Researcher: The target is a glutaredoxin from Bacilli: MENNILYYSDVCPDTKSFLNELNRLEVRFKSVNITESISNLKEFLAVRDNEAVFNDKKETNQVGIPVLVTEDKEYLFDGEQLRNKFDN

The starting design is a 66-residue minibinder: SEEFEKRLFKLFKSFDIETLEYMLEYFEEMLEEEEIEYGDEEEIEELKIIIKVIRIEIRLKKAEQQ

Structure prediction before any mutation:
């Protein structure tokens, strides 16, 4: 059962490399494409507005996607963070 | 709705112009399909708000490039 959640959009250039790394690491996840539906966008807004990890993103005008939210509530924004979490 | 619009502004302010233009295309296409299918009026209104905010943000960012 996948308890990891990926928030992403095809419009973000980092998405492809992030997905490739997730697949290489064999991470299982539920995908939430924030440009696919209003419901998905609202879900991401709730996460982005309520989690302190995004405060730095807001201050530097960074979107905060792609991001993998792990089942233990870690927020991973790039390949290095993915490798640190999942690469043994 | 006013709170929704404010939260959208905070989000879309973080995007550059090129990304905002791509996002605009996605939501405009979604609105067109909802209007053709006689979709949910609440969803149509929310889409119009999303599109409005993106267009405003694009205009503001282009003005800053002067």
């Amino acid at each position: 059962m996948e308890n990891n959640i990926l928030y992403y959009s095809d419009v973000c250039p980092d998405t492809k490399s992030f997905l490739n790394e997730l697949n290489r690491l064999e991470v299982r996840f539920k995908s939430v494409n924030i440009t696919e539906s209003i419901s998905n966008l609202k879900e991401f807004l709730a996460v982005r507005d309520n989690e302190a990890v995004f405060n730095d993103k807001k201050e530097t005008n960074q979107v905060g996607i792609p991001v993998l939210v792990t089942e233990d509530k870690e927020y991973l924004f790039d390949g290095e963070q993915l490798r640190n979490k999942f690469d043994n | 709705s006013e709170e929704f619009e404010k939260r959208l502004f905070k989000l879309f302010k973080s995007f550059d112009i090129e990304t905002l233009e791509y996002m605009l295309e996605y939501f405009e296409e979604m609105l067109e399909e909802e209007e053709i299918e006689y979709g949910d009026e609440e969803e149509i209104e929310e889409l119009k708000i999303i599109i409005k905010v993106i267009r405003i943000e694009i205009r503001l960012k282009k003005a800053e490039q002067q």

Where do they meet?

Modeller: The binder's first helix lies against target Lys42, Leu45, Arg48, Asp49 and the Asn61 to Val63 loop. Its second covers target Val11, Thr35 and Ser37, and its third meets Ile38, Leu41 and Lys42. All structures and binding outcomes here are computed, not measured. Each variant is compared with the parent, the best design so far.

Researcher: Is M30I/E43T predicted to strengthen or weaken binding?

Modeller: To weaken it. In the parent, binder Met30 rests on target Ser37, and binder Glu43 on target Ile38. Both replacements are shorter and beta-branched, which may suit helices poorly, but the variant has no reliable modelled placement to inspect.

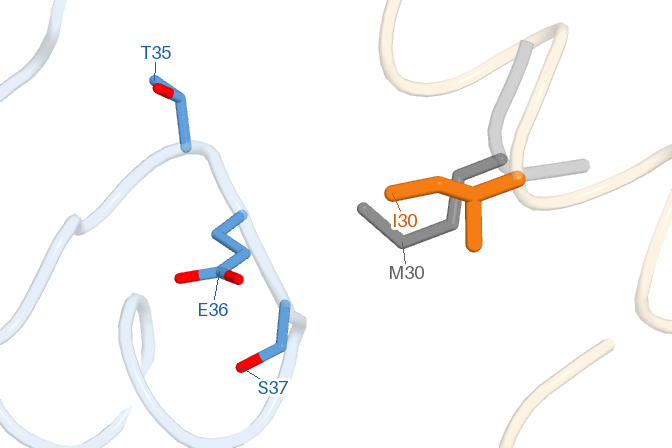
M30I near target Thr35, Glu36 and Ser37, with the old side chain gray, the new one orange and target residues blue. Dashes in these pictures mark polar contacts in a single prediction; the description keeps to bonds found in a majority of the models.

Researcher: With Y26K, does the binder become less sticky?

Modeller: No, it is predicted to be stickier, and this becomes the parent. The second-helix tyrosine lies against target Val11 and Thr35, whereas lysine only grazes Thr35. Reduced packing doesn't explain the gain, though a positive charge may suit nearby target Asp10.

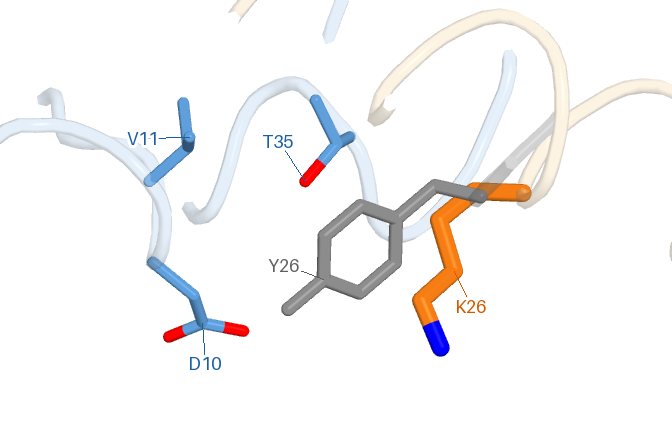
Y26K near target Asp10, Val11 and Thr35.

Researcher: Where does F15L land relative to the parent?

Modeller: Below it in predicted binding. Leucine in this binder loop still meets target Val63, and binder Tyr22 picks up target Asp10, but contacts with target Ile38, Leu41 and Phe44 drop away. The larger ring may help seat the surrounding helices.

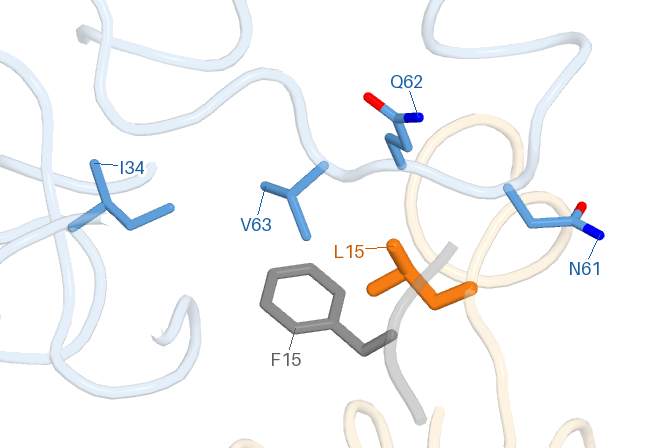
F15L near target Ile34, Asn61, Gln62 and Val63.

Researcher: Does F15V/L47A at least match the parent?

Modeller: No, its predicted binding falls far short. It shrinks the hydrophobic side chains facing target Val63 and Ile38, respectively. Lost packing is a plausible cause, but no dependable complex emerges.

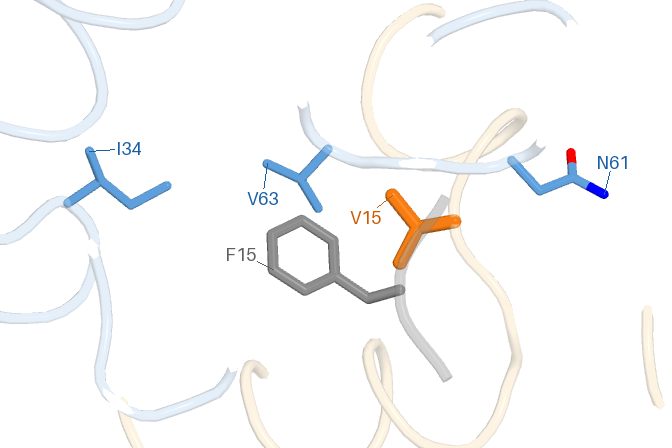
F15V near target Ile34, Asn61 and Val63.

Researcher: If the parent acquires K13R, which way does binding move?

Modeller: Probably nowhere; the prediction stays flat. Both positive side chains only brush target Asn61 from the first helix, so Lys13 stays.

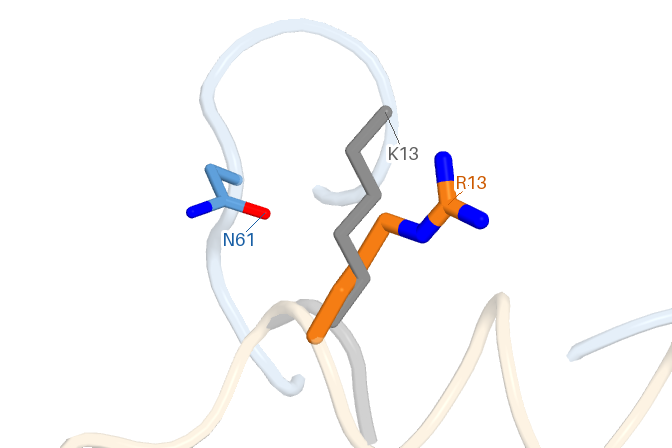
K13R near target Asn61.

Researcher: Does L11F/E46L strengthen or weaken binding?

Modeller: It is predicted to weaken it. Phenylalanine keeps binder Leu11's contacts with target Phe44, Leu45 and Arg48, and adds Leu41. Binder Leu46 still touches target Ile38 but cannot form glutamate's salt bridge to target Lys42. Either crowding by the ring or the lost charge could be responsible.

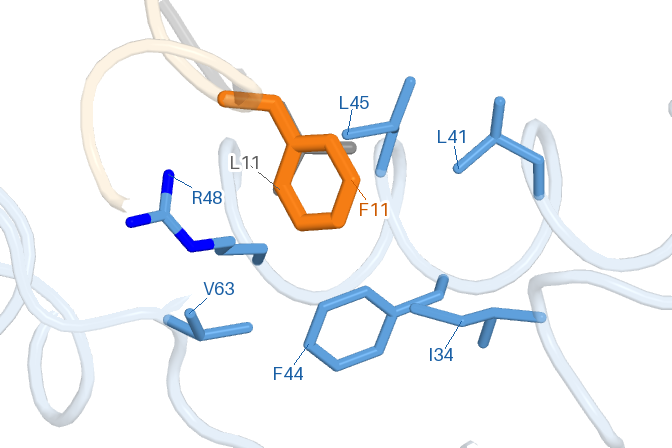
L11F near target Ile34, Leu41, Phe44, Leu45, Arg48 and Val63.

Researcher: Does T19Q make the binder less sticky?

Modeller: No, it is predicted to be much stickier, and becomes the parent. Threonine in the second helix simply rests on target Val11; glutamine keeps that contact and hydrogen-bonds to Val11's backbone. Binder Phe15 also reaches that valine, and binder Ser14 gains a hydrogen bond to target Asn61. The longer polar side chain seems to anchor this region.

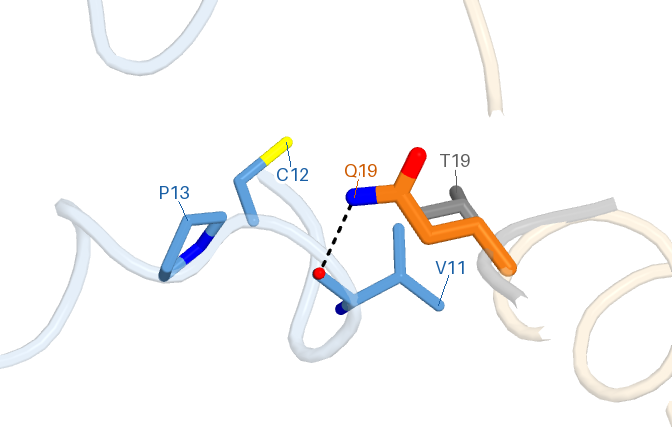
T19Q near target Val11, Cys12 and Pro13.

Researcher: Where does F27Y land?

Modeller: On par in predicted binding, so Phe27 stays. The second-helix ring keeps target Leu41 but trades contact with Thr35 for a hydrogen bond to the backbone of target Ile34. Those changes may cancel out.

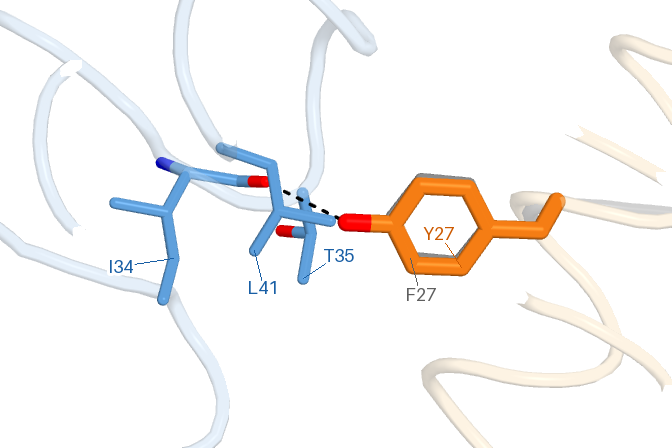
F27Y near target Ile34, Thr35 and Leu41.

Researcher: Is L11V/Q19L at least as good as the parent?

Modeller: No, it is predicted to fall short. Binder Val11 keeps target Leu45 but loses Phe44 and Arg48. Binder Leu19 touches target Val11 and Val63 but cannot make the backbone hydrogen bond, and the bond from binder Ser14 to target Asn61 also goes. New second-helix packing apparently doesn't compensate, though neither replacement can be blamed alone.

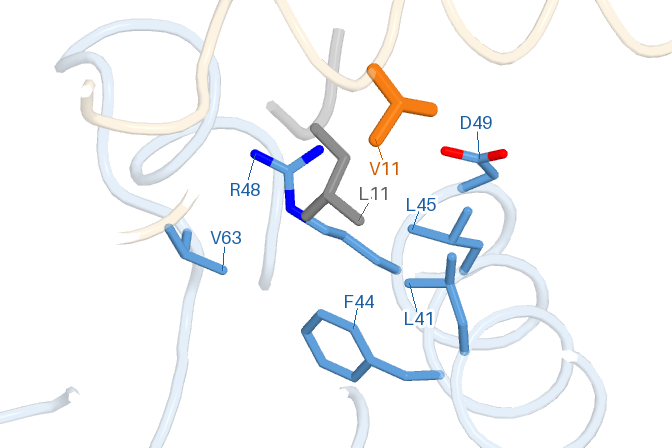
L11V near target Leu41, Phe44, Leu45, Arg48, Asp49 and Val63.

Researcher: Which way would S14G/L47A move binding?

Modeller: It is expected to stay flat, so the parent stands. Glycine gives up binder Ser14's hydrogen bonds to target Arg48 and Asn61, and binder Ala47 hardly reaches target Ile38. Binder Phe27 now meets that isoleucine, perhaps compensating. Tolerance of L47A here hints that F15V drove their joint loss, although the parent differs.

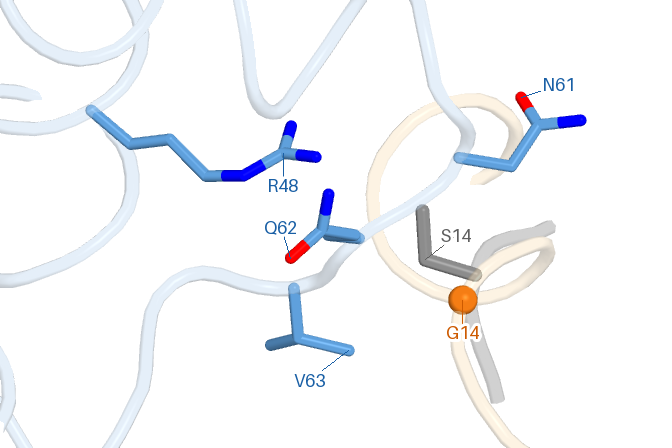
S14G near target Arg48, Asn61, Gln62 and Val63.

Researcher: Does K10R/E43K strengthen or weaken binding?

Modeller: Neither; predicted binding is about the same, and neither replacement is kept. Binder Lys10 only skims target Arg48, while arginine forms a salt bridge with target Asp49. Binder Lys43 lies on target Ile38 as glutamate does. An exposed salt bridge may add little because it competes with water.

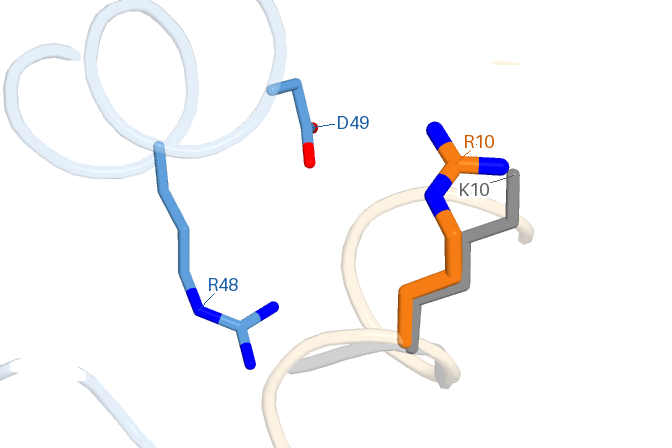
K10R near target Arg48 and Asp49.

Researcher: Is the binder less sticky with Y22E/E42Q?

Modeller: No, it is predicted to be stickier, and both carry forward. Binder Glu22 rests on target Val11 as the tyrosine does, and binder Met23 now touches that valine too. Binder position 42, in the third helix, has no lasting target contact either way. These small shifts don't clearly explain the gain or assign credit.

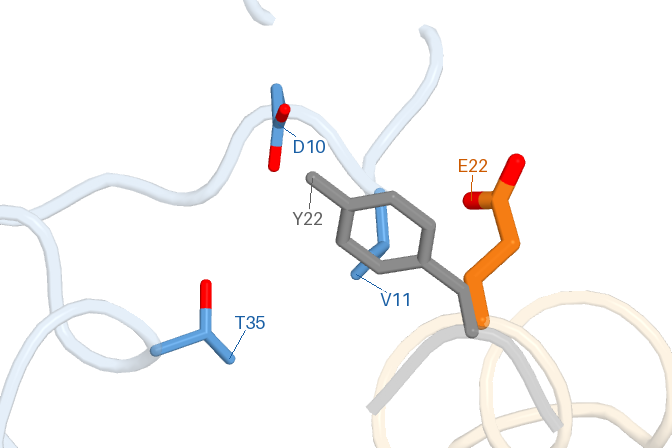
Y22E near target Asp10, Val11 and Thr35.

Researcher: Where does K10N/M23I land?

Modeller: Above the parent in predicted binding, so it takes over. Binder Asn10 hydrogen-bonds to target Arg48, replacing a glancing contact between like charges. Binder Ile23 keeps methionine's contacts with target Val11 and Thr35, and binder Phe12 gains target Leu41. Better charge compatibility and a less flexible hydrophobic side chain could both contribute.

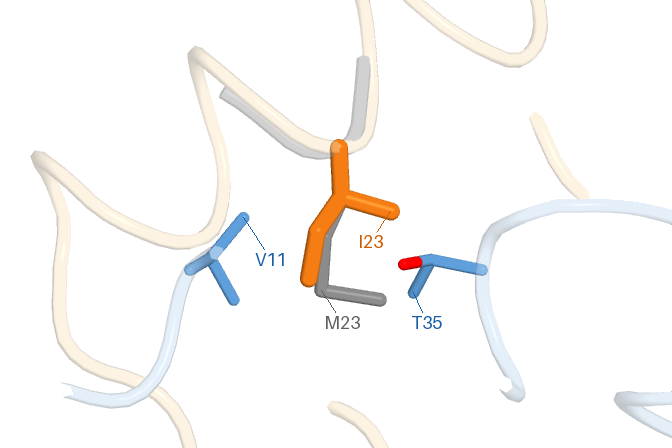
M23I near target Val11 and Thr35.

Researcher: Does E46A at least match the parent?

Modeller: Yes, predicted binding matches, though Glu46 stays. Alanine swaps the third helix's salt bridge to target Lys42 for contact with target Ile38. The bridge looks dispensable, which casts some suspicion on the bulkier side chains in L11F/E46L.

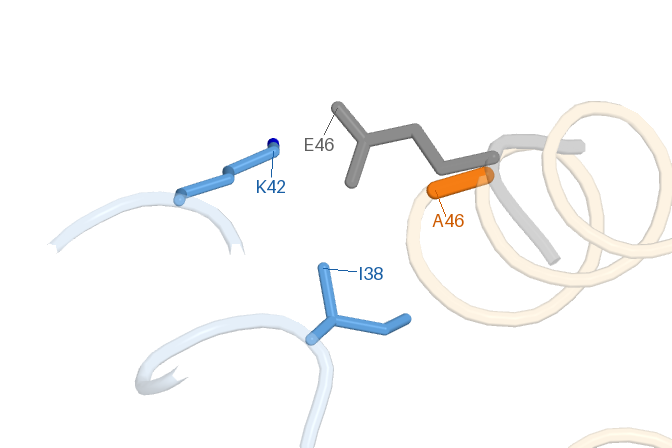
E46A near target Ile38 and Lys42.

Researcher: If the parent acquires E43L/E46F, where does binding go?

Modeller: Downward, by prediction. Binder Leu43 largely loses target Ile38, binder Phe46 leans on target Lys42 without a salt bridge, and binder Phe12 loses target Leu41. Since alanine is tolerated at 46, poorly fitting bulk seems a likelier cause than the missing bridge.

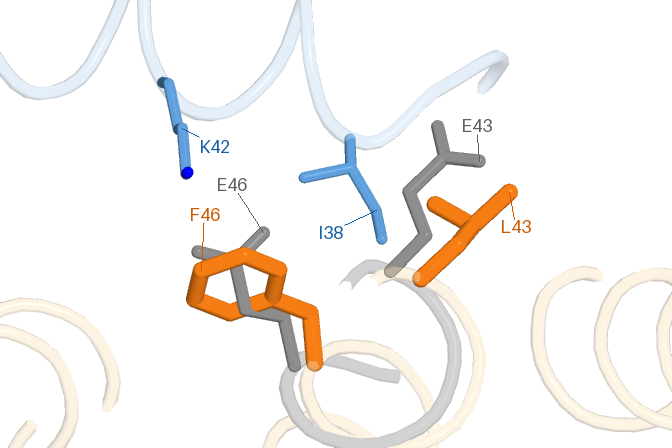
E43L/E46F near target Ile38 and Lys42.

Researcher: Does L47R strengthen or weaken binding?

Modeller: It is predicted to weaken it. Both side chains contact target Ile38 from the third helix, so contacts alone don't explain this. With alanine tolerated in an earlier pair, the likely cost is a long, charged side chain against a hydrophobic surface.

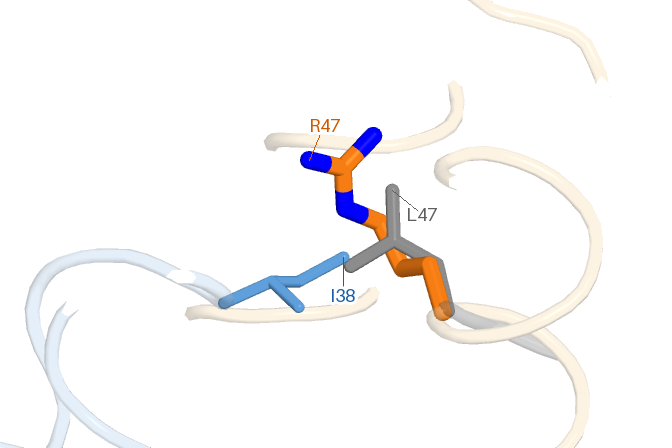
L47R near target Ile38.

Researcher: Which design is best overall?

Modeller: The one carrying K10N/T19Q/Y22E/M23I/Y26K/E42Q: SEEFEKRLFNLFKSFDIEQLEEILEKFEEMLEEEEIEYGDEQEIEELKIIIKVIRIEIRLKKAEQQ

Its predicted binding is far better than the starting design's, and its interface is confidently modelled. In this complex, binder Lys26 forms a salt bridge with target Asp10.

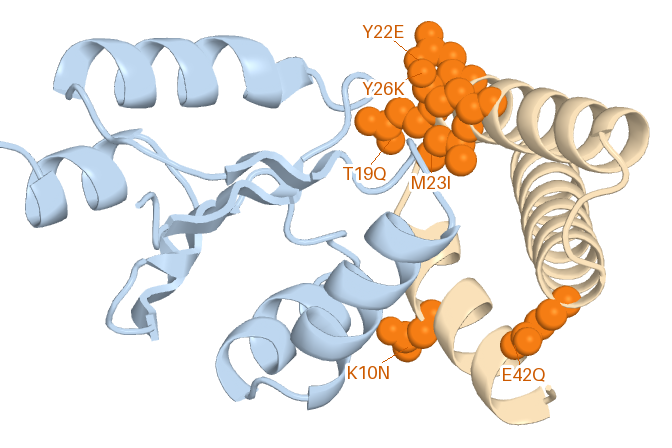
The final complex, with the target pale blue, the binder pale orange and side chains that differ from the start as orange spheres.

Researcher: What does this target want from a binder?

Modeller: The predictions most clearly favor glutamine at binder position 19, bonding to target Val11's backbone, along with lysine at 26 near target Asp10 and phenylalanine at 15 against target Val11 and Val63. They support keeping binder Leu11 on target Phe44, Leu45 and Arg48, and an uncharged side chain such as leucine at binder 47 against target Ile38. Binder Asn10, bonding to target Arg48, and Ile23, over target Val11 and Thr35, are favored as a pair, as are binder Glu22 and Gln42.

On the binder, they argue against shrinking Phe15, putting arginine at 47, or placing bulky hydrophobic residues at 43 and 46 together. Added hydrogen bonds and salt bridges do not always improve predicted binding; the largest gain comes with a bond that also preserves and extends the surrounding packing.